Designing a minibinder for a Bifidobacterium peroxiredoxin

The target is a thioredoxin-dependent peroxiredoxin from Bifidobacterium.

Target sequence: MSETNMVRLTKGDMAPNFELESDEYKHYALADFKHQNIVLYFYPKAGSSVCTLEAKQFQDNLERFAKEGYTVIGVSPDDVKELQEFREHNDLGFVLLSDPEYVAHKLYGAAKEHVKDGEKSYETVRSTFVIDGDGKIVFAGYDVDVNGQIDELLEQIK

Starting binder: MDEFDLEVALYDAHKRGDERRVVELLAELAENAERHFGGNKDAALRQLQVVEIQTDIFLPGAPGEPRILRRIEETRRQVERQ

Folding the sequences together gives this model.
Amino acid sequence: MSETNMVRLTKGDMAPNFELESDEYKHYALADFKHQNIVLYFYPKAGSSVCTLEAKQFQDNLERFAKEGYTVIGVSPDDVKELQEFREHNDLGFVLLSDPEYVAHKLYGAAKEHVKDGEKSYETVRSTFVIDGDGKIVFAGYDVDVNGQIDELLEQIK
Amino acid sequence: MDEFDLEVALYDAHKRGDERRVVELLAELAENAERHFGGNKDAALRQLQVVEIQTDIFLPGAPGEPRILRRIEETRRQVERQ
Repeated sequence: MSETNMVRLTKGDMAPNFELESDEYKHYALADFKHQNIVLYFYPKAGSSVCTLEAKQFQDNLERFAKEGYTVIGVSPDDVKELQEFREHNDLGFVLLSDPEYVAHKLYGAAKEHVKDGEKSYETVRSTFVIDGDGKIVFAGYDVDVNGQIDELLEQIK
Repeated sequence: MDEFDLEVALYDAHKRGDERRVVELLAELAENAERHFGGNKDAALRQLQVVEIQTDIFLPGAPGEPRILRRIEETRRQVERQ
């Protein structure tokens, strides 16, 4: 697979801004969370078993993140309607953003690029970023294992 | 003035179709990569990579795109010489 031109962000980098629509028909920019701390995670497909497990893990721990001043935001290439169903089926209470053109994915390097017959396509890489209120990346994880992720993230934000 | 404020302005200019302003802001982001991260070569190069991605997102095929890509490459070479 081509591995070559995607950025890989790390601690100390500035988090790229983006603007995406949520499943609740609201537009969110990363700048809207200025002075707030963020856990921003990317997942490939709303409704898959692993993505559902991951979302429920974040949902079940929202109070732990909030106690440390963190807001959770999920991003996937699913369209708004698919994300509405995902929220409803799983009773999710955090921000879900639709990135069907892979804009935020590309900015964060949360995707693999595939080229076939001169046409580019993208596949989400499960990734999680911790961003402080000044927009600086505190933690960047690519190819994340959902097992133990919550406790690892909470250790990063102390 | 800082990178975050520049990125907010970039998105706003793009939304209103102000391509000249988009070009100016991308150029400033590229210049700032060396200025603000030049003591950390790898961080500067990553920031330039982000600006290149932003250029592809905001200016695909636009007249200003080649100028920004040249600016990015010039800044990259300056960083690599440090």

All structures and outcomes here are computed predictions, untested by experiment.

Problem: Does leucine in place of Glu3, with methionine in place of Gln54, make the starting binder less effective?

Solution: No, it is predicted to be more effective. Binder Leu3 rests against target Met14, where glutamate has no lasting contact, and Met54 settles onto target Leu107, which glutamine only grazes. Both pair hydrophobic side chains, so either may account for the gain. This design becomes the template, the best so far, on which further changes are made.

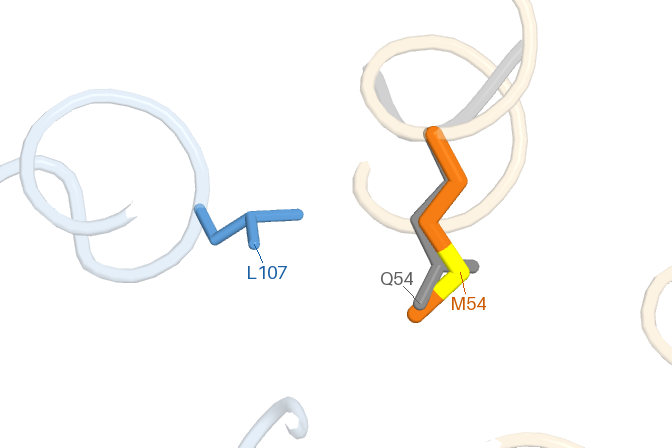
Methionine in place of Gln54 near target Leu107, with the old side chain gray, the new one orange and target residues blue. Only one of the repeated predictions is pictured each time, with dashes for its possible hydrogen bonds; the description keeps to bonds found in a majority of the models.

Problem: How would glutamine in place of Val50 and glutamate in place of Ile53 change engagement with the target?

Solution: They greatly weaken predicted engagement. In the template, Val50 meets target Pro16, and Ile53 lies against target Val7, Lys106 and Leu107. The variant cannot be placed reliably on the target, probably because polar groups suit this largely hydrophobic patch poorly.

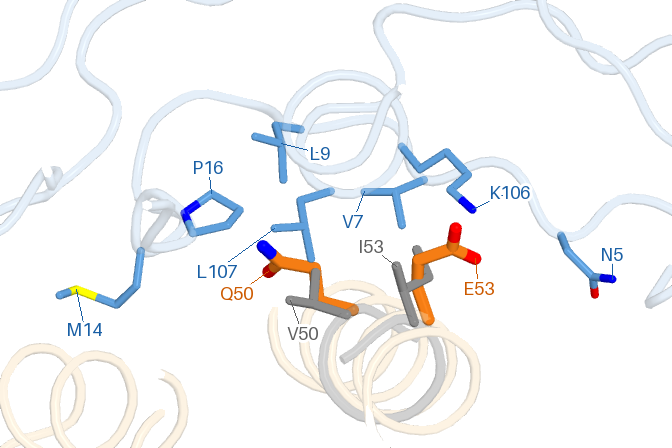
Glutamine in place of Val50 and glutamate in place of Ile53, with target Val7, Pro16, Lys106 and Leu107.

Problem: Is a variant with serine in place of Glu7 and methionine in place of His14 worse at binding than the template?

Solution: No, it is predicted to be far better, and becomes the template. Binder Glu7 hydrogen-bonds to the target backbone at Asn17; the smaller serine bonds to both Ala15 and Asn17 there and touches target Met14. Binder Asp2 gains a salt bridge to target Lys34, and Phe4 reaches target Asp134 and Gly135, although two backbone hydrogen bonds disappear elsewhere. Binder position 14 has no lasting contact either way, suggesting that serine matters more.

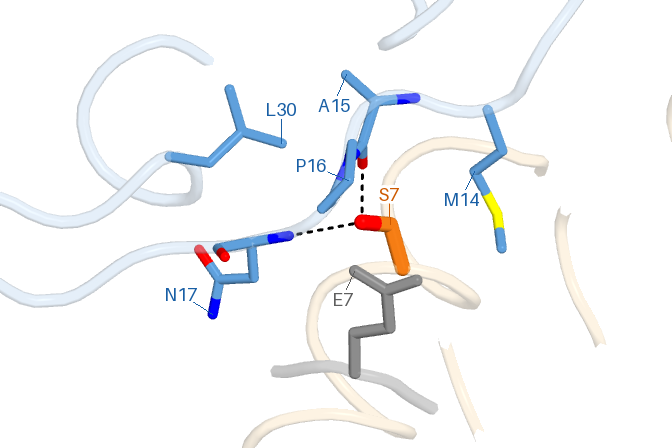
Serine in place of Glu7, with target Met14, Ala15 and Asn17.

Problem: Should I worry that histidine in place of Ala43 and phenylalanine in place of Met54 might harm binding?

Solution: Yes, binding is predicted to worsen. Histidine lies against target Gly12 and Asp13, which alanine only brushes, and hydrogen-bonds to the aspartate. Phenylalanine keeps methionine's contact with target Leu107. These contacts do not explain the decline.

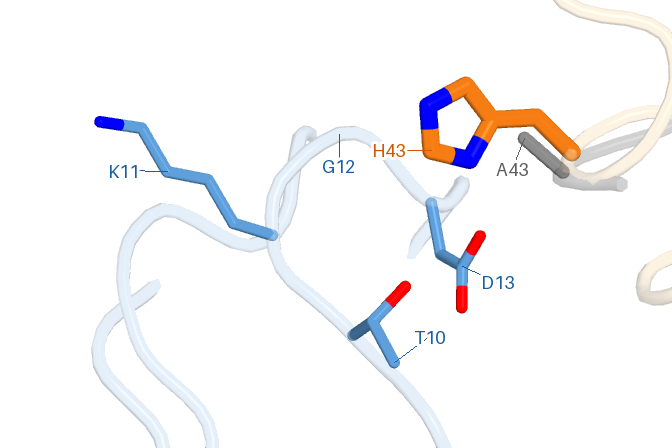
Histidine in place of Ala43, with target Gly12 and Asp13.

Problem: Does asparagine in place of Leu3, with leucine in place of Met54, render the binder less effective?

Solution: Yes, much less effective in the prediction. Polar asparagine hardly reaches target Met14, which Leu3 covers, while position 54 stays on target Leu107. Binder Phe4, Ser7 and Val8 also lose contacts, so a loosened first helix is a plausible cause.

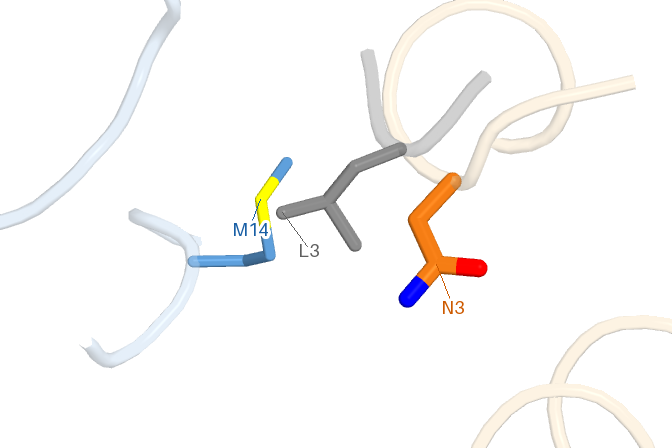
Asparagine in place of Leu3 near target Met14, with the old binder laid onto the new pose.

Problem: How would phenylalanine in place of Leu3 and methionine in place of Ser7 affect engagement?

Solution: Predicted engagement is about unchanged, and the template stays. Phenylalanine takes over leucine's contact with target Met14. Methionine only skims that residue and lacks serine's bonds to the target backbone. Either those bonds are dispensable or the ring compensates.

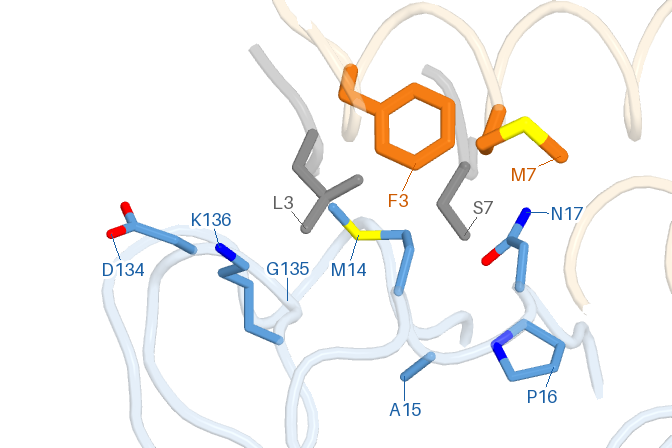
Methionine in place of Ser7 and phenylalanine in place of Leu3, with target Met14, Ala15 and Asn17.

Problem: Is a variant with lysine in place of both Val8 and Gln47 worse than the template?

Solution: No, their predicted binding is comparable, and the template stays. Lys8 meets target Ala31 as valine does, perhaps through its hydrocarbon stem. Lys47 gives up glutamine's contact with target Met14, and binder Tyr11 leaves target Leu107, at no evident net cost.

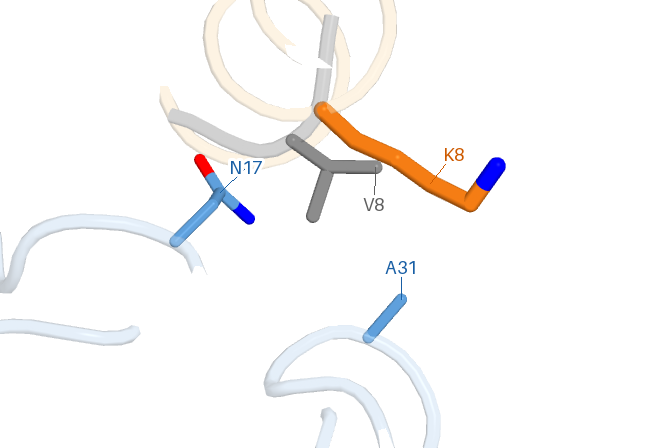
Lysine in place of Val8, with target Asn17 and Ala31.

Problem: Should I be concerned about glutamate in place of Ser7 and lysine in place of Arg71?

Solution: Yes, binding is predicted to worsen sharply. Glutamate keeps the backbone bond to target Asn17 but loses serine's contacts with target Met14 and Ala15. Binder Asp2 and Val8 also part from target Lys34 and Ala31. Binder position 71 has no lasting contact, so the likely cause is a longer, charged side chain against the target backbone.

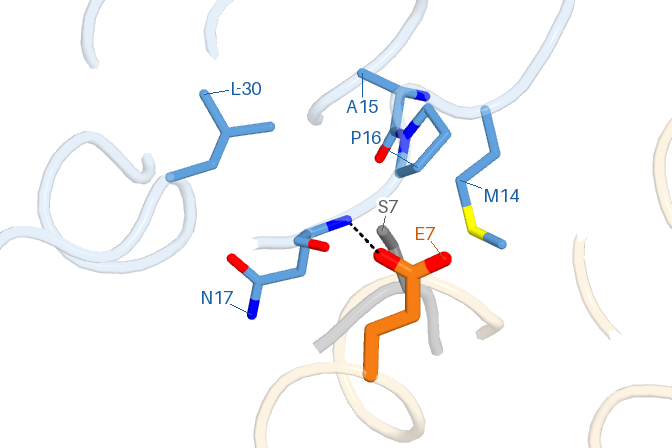
Glutamate in place of Ser7, with target Ala15, Pro16 and Asn17.

Problem: Does tryptophan in place of Leu3, with valine in place of Gln47, make the binder less effective?

Solution: No, it is predicted to be about equally effective, and neither change is kept. Both positions still touch target Met14. Tryptophan also reaches target Asp13 and Lys136 and hydrogen-bonds to the backbone of target Gly12. Charge may offset this: binder Asp2 loses its salt bridge and nears target Asp134, while binder Asp12 nears target Glu19.

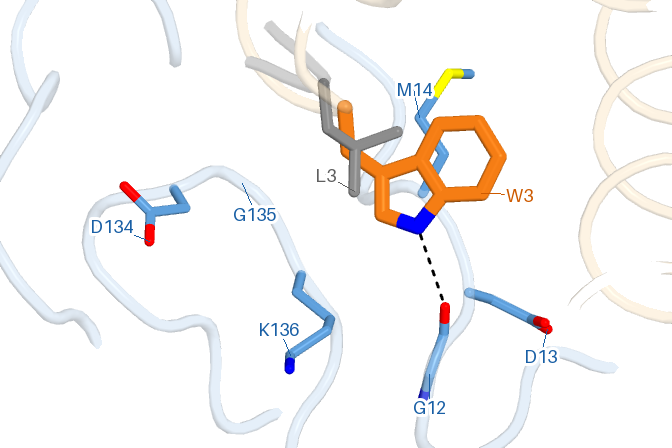
Tryptophan in place of Leu3, with target Gly12, Asp13, Met14 and Lys136.

Problem: How would glutamate in place of Leu10 and tyrosine in place of Glu52 change engagement?

Solution: They weaken predicted engagement. Position 10 only grazes target Met14 before and after, and tyrosine adds just a glancing contact with target Thr4. Binder Asp12 approaches the like-charged target Glu19, but it does so in the previous round too, so the cause is unclear.

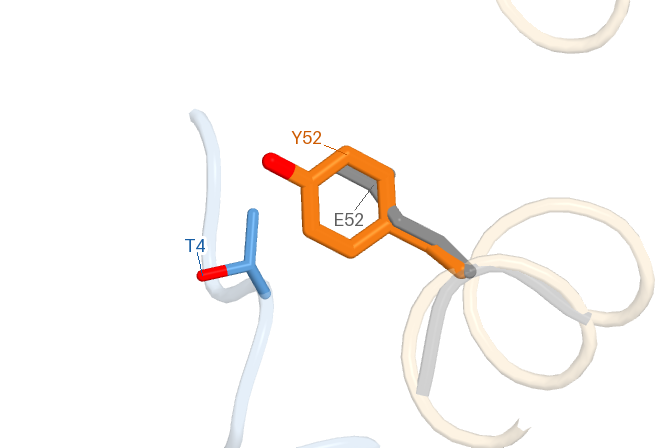
Tyrosine in place of Glu52, with target Thr4.

Problem: Is a variant with aspartate in place of Phe4 and leucine in place of Gln47 worse than the template?

Solution: Yes, it is predicted to be worse. The Phe4 ring spreads across target Leu30, Ala31, Phe33, Lys34, Asp134 and Gly135. Aspartate offers only a salt bridge to that lysine, while binder Asp2 loses its own, which seems a poor trade. Position 47 also lets go of target Met14.

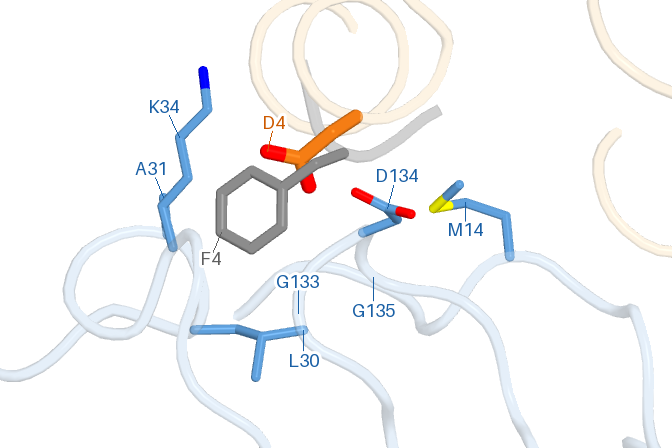
Aspartate in place of Phe4, with target Leu30, Ala31, Lys34 and Asp134.

Problem: Should I worry that leucine in place of Lys15 and phenylalanine in place of Gln47 might harm binding?

Solution: No, they are predicted to enhance it, and both enter the template. Leucine gives up lysine's salt bridge and scarcely reaches target Glu19. Phenylalanine meets target Met14, as glutamine does. Aromatic rings pair well with methionine, which may explain the gain, though neither change is tested alone.

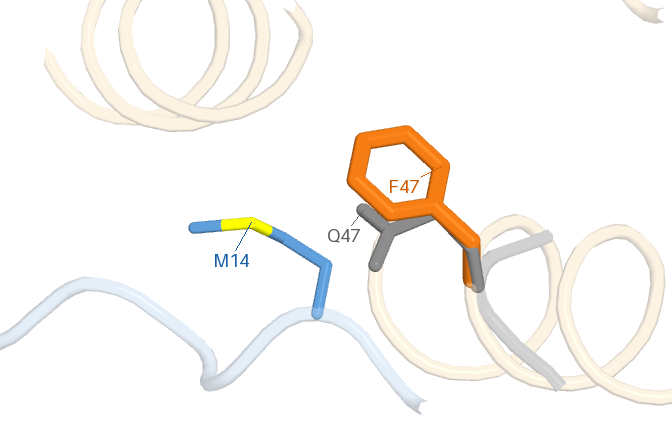
Phenylalanine in place of Gln47, with target Met14.

Problem: Does phenylalanine in place of Arg46, with asparagine in place of Asp56, render the binder less effective?

Solution: Yes, it is predicted to be far less effective. Arginine forms a salt bridge with target Asp13. Phenylalanine touches target Val7, Leu9 and Asp13 but cannot balance the charge. Binder position 56 has no lasting contact, so the missing bridge is the likelier cause.

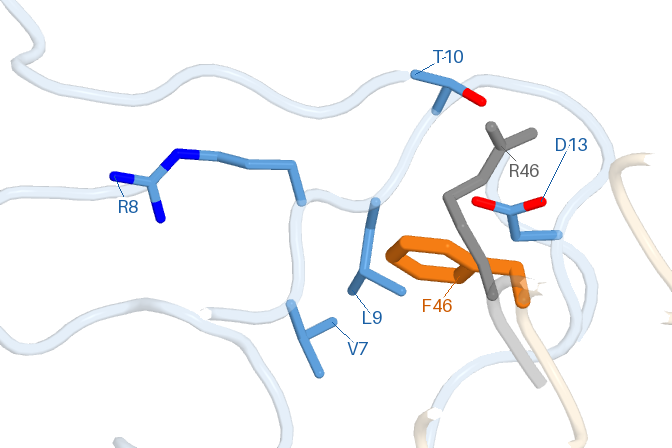
Phenylalanine in place of Arg46, with target Val7, Leu9 and Asp13.

Problem: How would tryptophan in place of both Phe4 and Phe47 alter engagement?

Solution: It weakens modelled engagement. Trp4 keeps the smaller ring's partners and adds target Phe33, and Trp47 stays on target Met14. Binder Tyr11, however, slips off target Leu107. The extra bulk may shift the fit, but the contacts do not settle this.

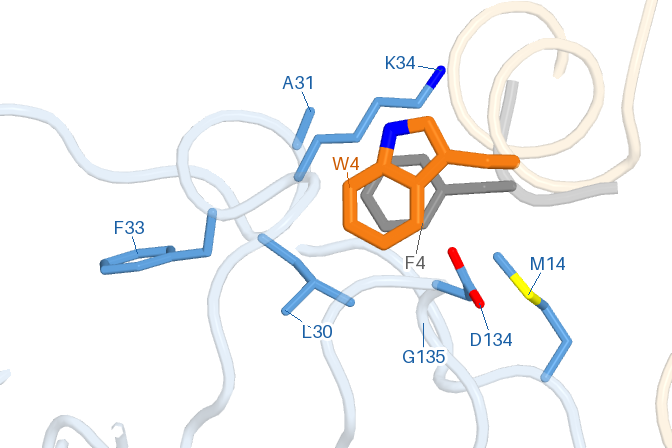
Tryptophan in place of Phe4, with target Leu30, Ala31, Phe33 and Lys34.

Problem: Is a variant with glutamate in place of Leu3 and alanine in place of Met54 worse than the template?

Solution: Yes, its predicted binding is far worse. Glutamate retains contact with target Met14 and adds a salt bridge to target Lys136. Alanine, though, hardly reaches methionine's partner, target Leu107, and binder Tyr11 and Ile53 lose that residue too. Uncovering this hydrophobic spot probably contributes.

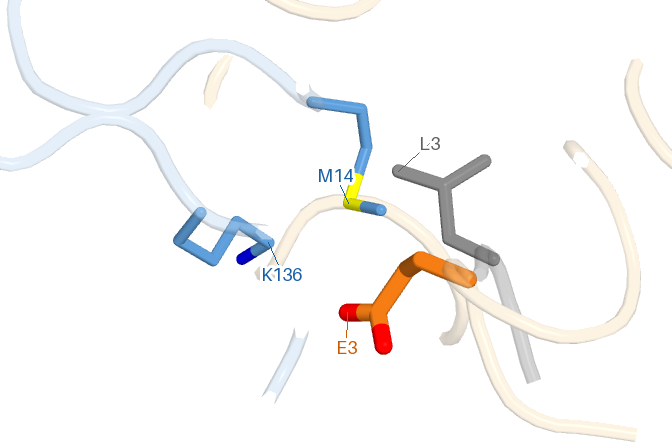
Glutamate in place of Leu3, with target Met14 and Lys136.

Problem: Are tyrosine in place of Phe4 and leucine in place of Val23 cause for worry?

Solution: No, they seem to leave predicted binding alone, and the template stays. Tyrosine keeps much of phenylalanine's footprint, trading contact with target Leu30 and Ala31 for a hydrogen bond to that leucine's backbone. Binder Asp2 loses its salt bridge, and position 23 stays out of steady contact.

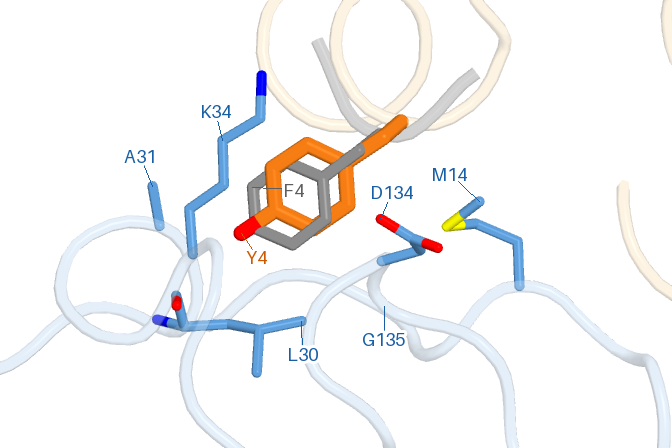
Tyrosine in place of Phe4, with target Leu30, Lys34 and Asp134.

Problem: Does arginine in place of Ser7, with leucine in place of Arg46, make the binder less effective?

Solution: Yes, predicted binding falls steeply. Ser7 touches only target Met14 in this template, whereas arginine adds target Pro16, Asn17 and backbone hydrogen bonds. Yet binder Tyr11 loses several contacts, and Leu46 lies against target Leu9 and Asp13 without a salt bridge. Crowding and the lost charge pair could both matter.

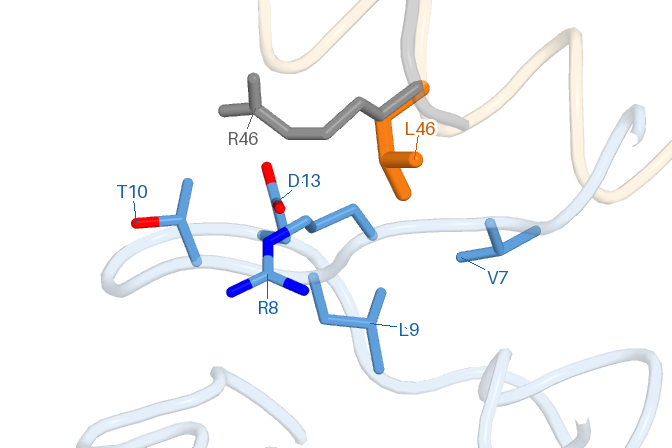
Leucine in place of Arg46, with target Leu9 and Asp13.

Problem: How would histidine in place of Ala43 and arginine in place of Val50 change engagement?

Solution: They are predicted to weaken it. Histidine reaches further than alanine, bonding to the backbone of target Lys11. Arginine bonds to the target backbone at Val7, Arg8 and Leu107 but abandons valine's contact with target Pro16. Burying its charge may cost more than those bonds repay, although His43 also appears in an earlier setback.

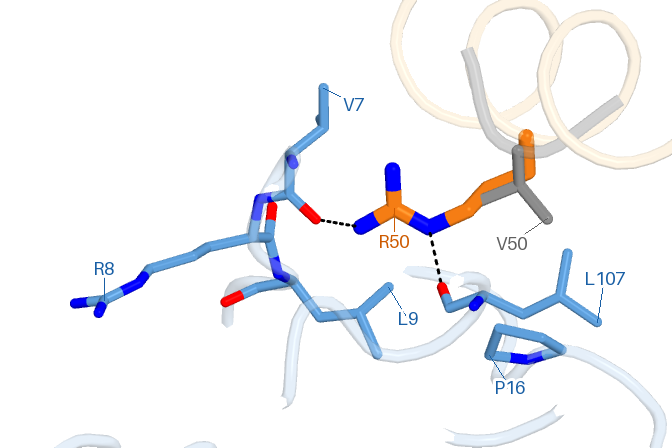
Arginine in place of Val50, with target Val7, Arg8, Pro16 and Leu107.

Problem: Is a variant with tryptophan in place of Phe4 and glycine in place of Arg46 worse than the template?

Solution: Yes, it is predicted to be much worse. Tryptophan again adds target Phe33, while binder Tyr11 loses target Leu107 and binder Asp2 its salt bridge. Glycine removes arginine's bridge to target Asp13 and may also destabilize the binder's helix.

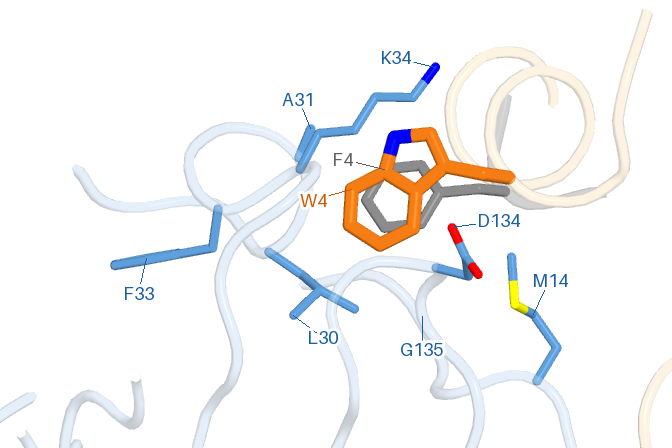
Tryptophan in place of Phe4, with target Met14, Phe33, Lys34 and Asp134.

The best design overall is the template from round twelve, predicted to bind far better than the start, with a confidently modelled interface. Its changed residues are Leu3, Ser7, Met14, Leu15, Phe47 and Met54.

Final binder: MDLFDLSVALYDAMLRGDERRVVELLAELAENAERHFGGNKDAALRFLQVVEIMTDIFLPGAPGEPRILRRIEETRRQVERQ

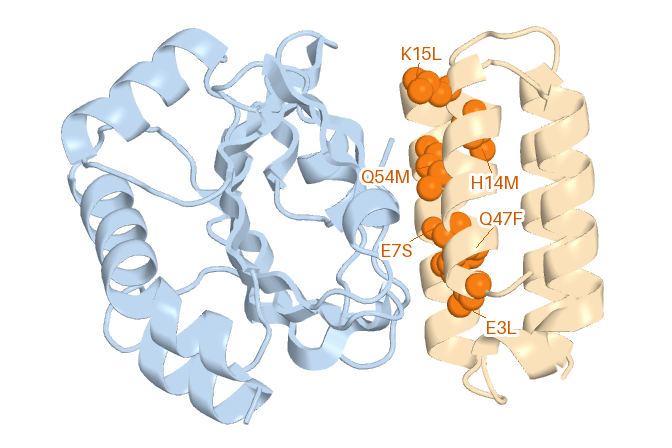
The final complex, with the target pale blue, the binder pale orange and side chains that differ from the start as orange spheres.

Because the changes come in pairs, the preferences of single positions are inferences. On the binder's first helix, the predictions favor a hydrophobic residue at position 3 against target Met14, with leucine, phenylalanine and tryptophan all serving. They favor phenylalanine or tyrosine at position 4, between target Leu30, Lys34 and Asp134, and an uncharged residue at position 7, where serine fits and methionine is tolerated. Binder Asp2 and Asp5 pair with target Lys34, and binder Tyr11 lies along target Asn17 to Glu19, though these three are never varied.

On the binder's third helix, the predictions favor arginine at position 46 opposite target Asp13, since every design without it fares far worse. They also favor phenylalanine at 47 against target Met14, and a hydrophobic face of Val50, Ile53, Met54 and the unvaried Ile57 over target Val7, Pro16, Val103 and Leu107.

The predictions argue against asparagine or glutamate at binder position 3, aspartate or tryptophan at 4, long charged side chains at 7, histidine at 43, polar residues at 50 and 53, and replacing Met54. They favor matching the target's hydrophobic patches and keeping the salt bridge to its Asp13 over simply adding contacts.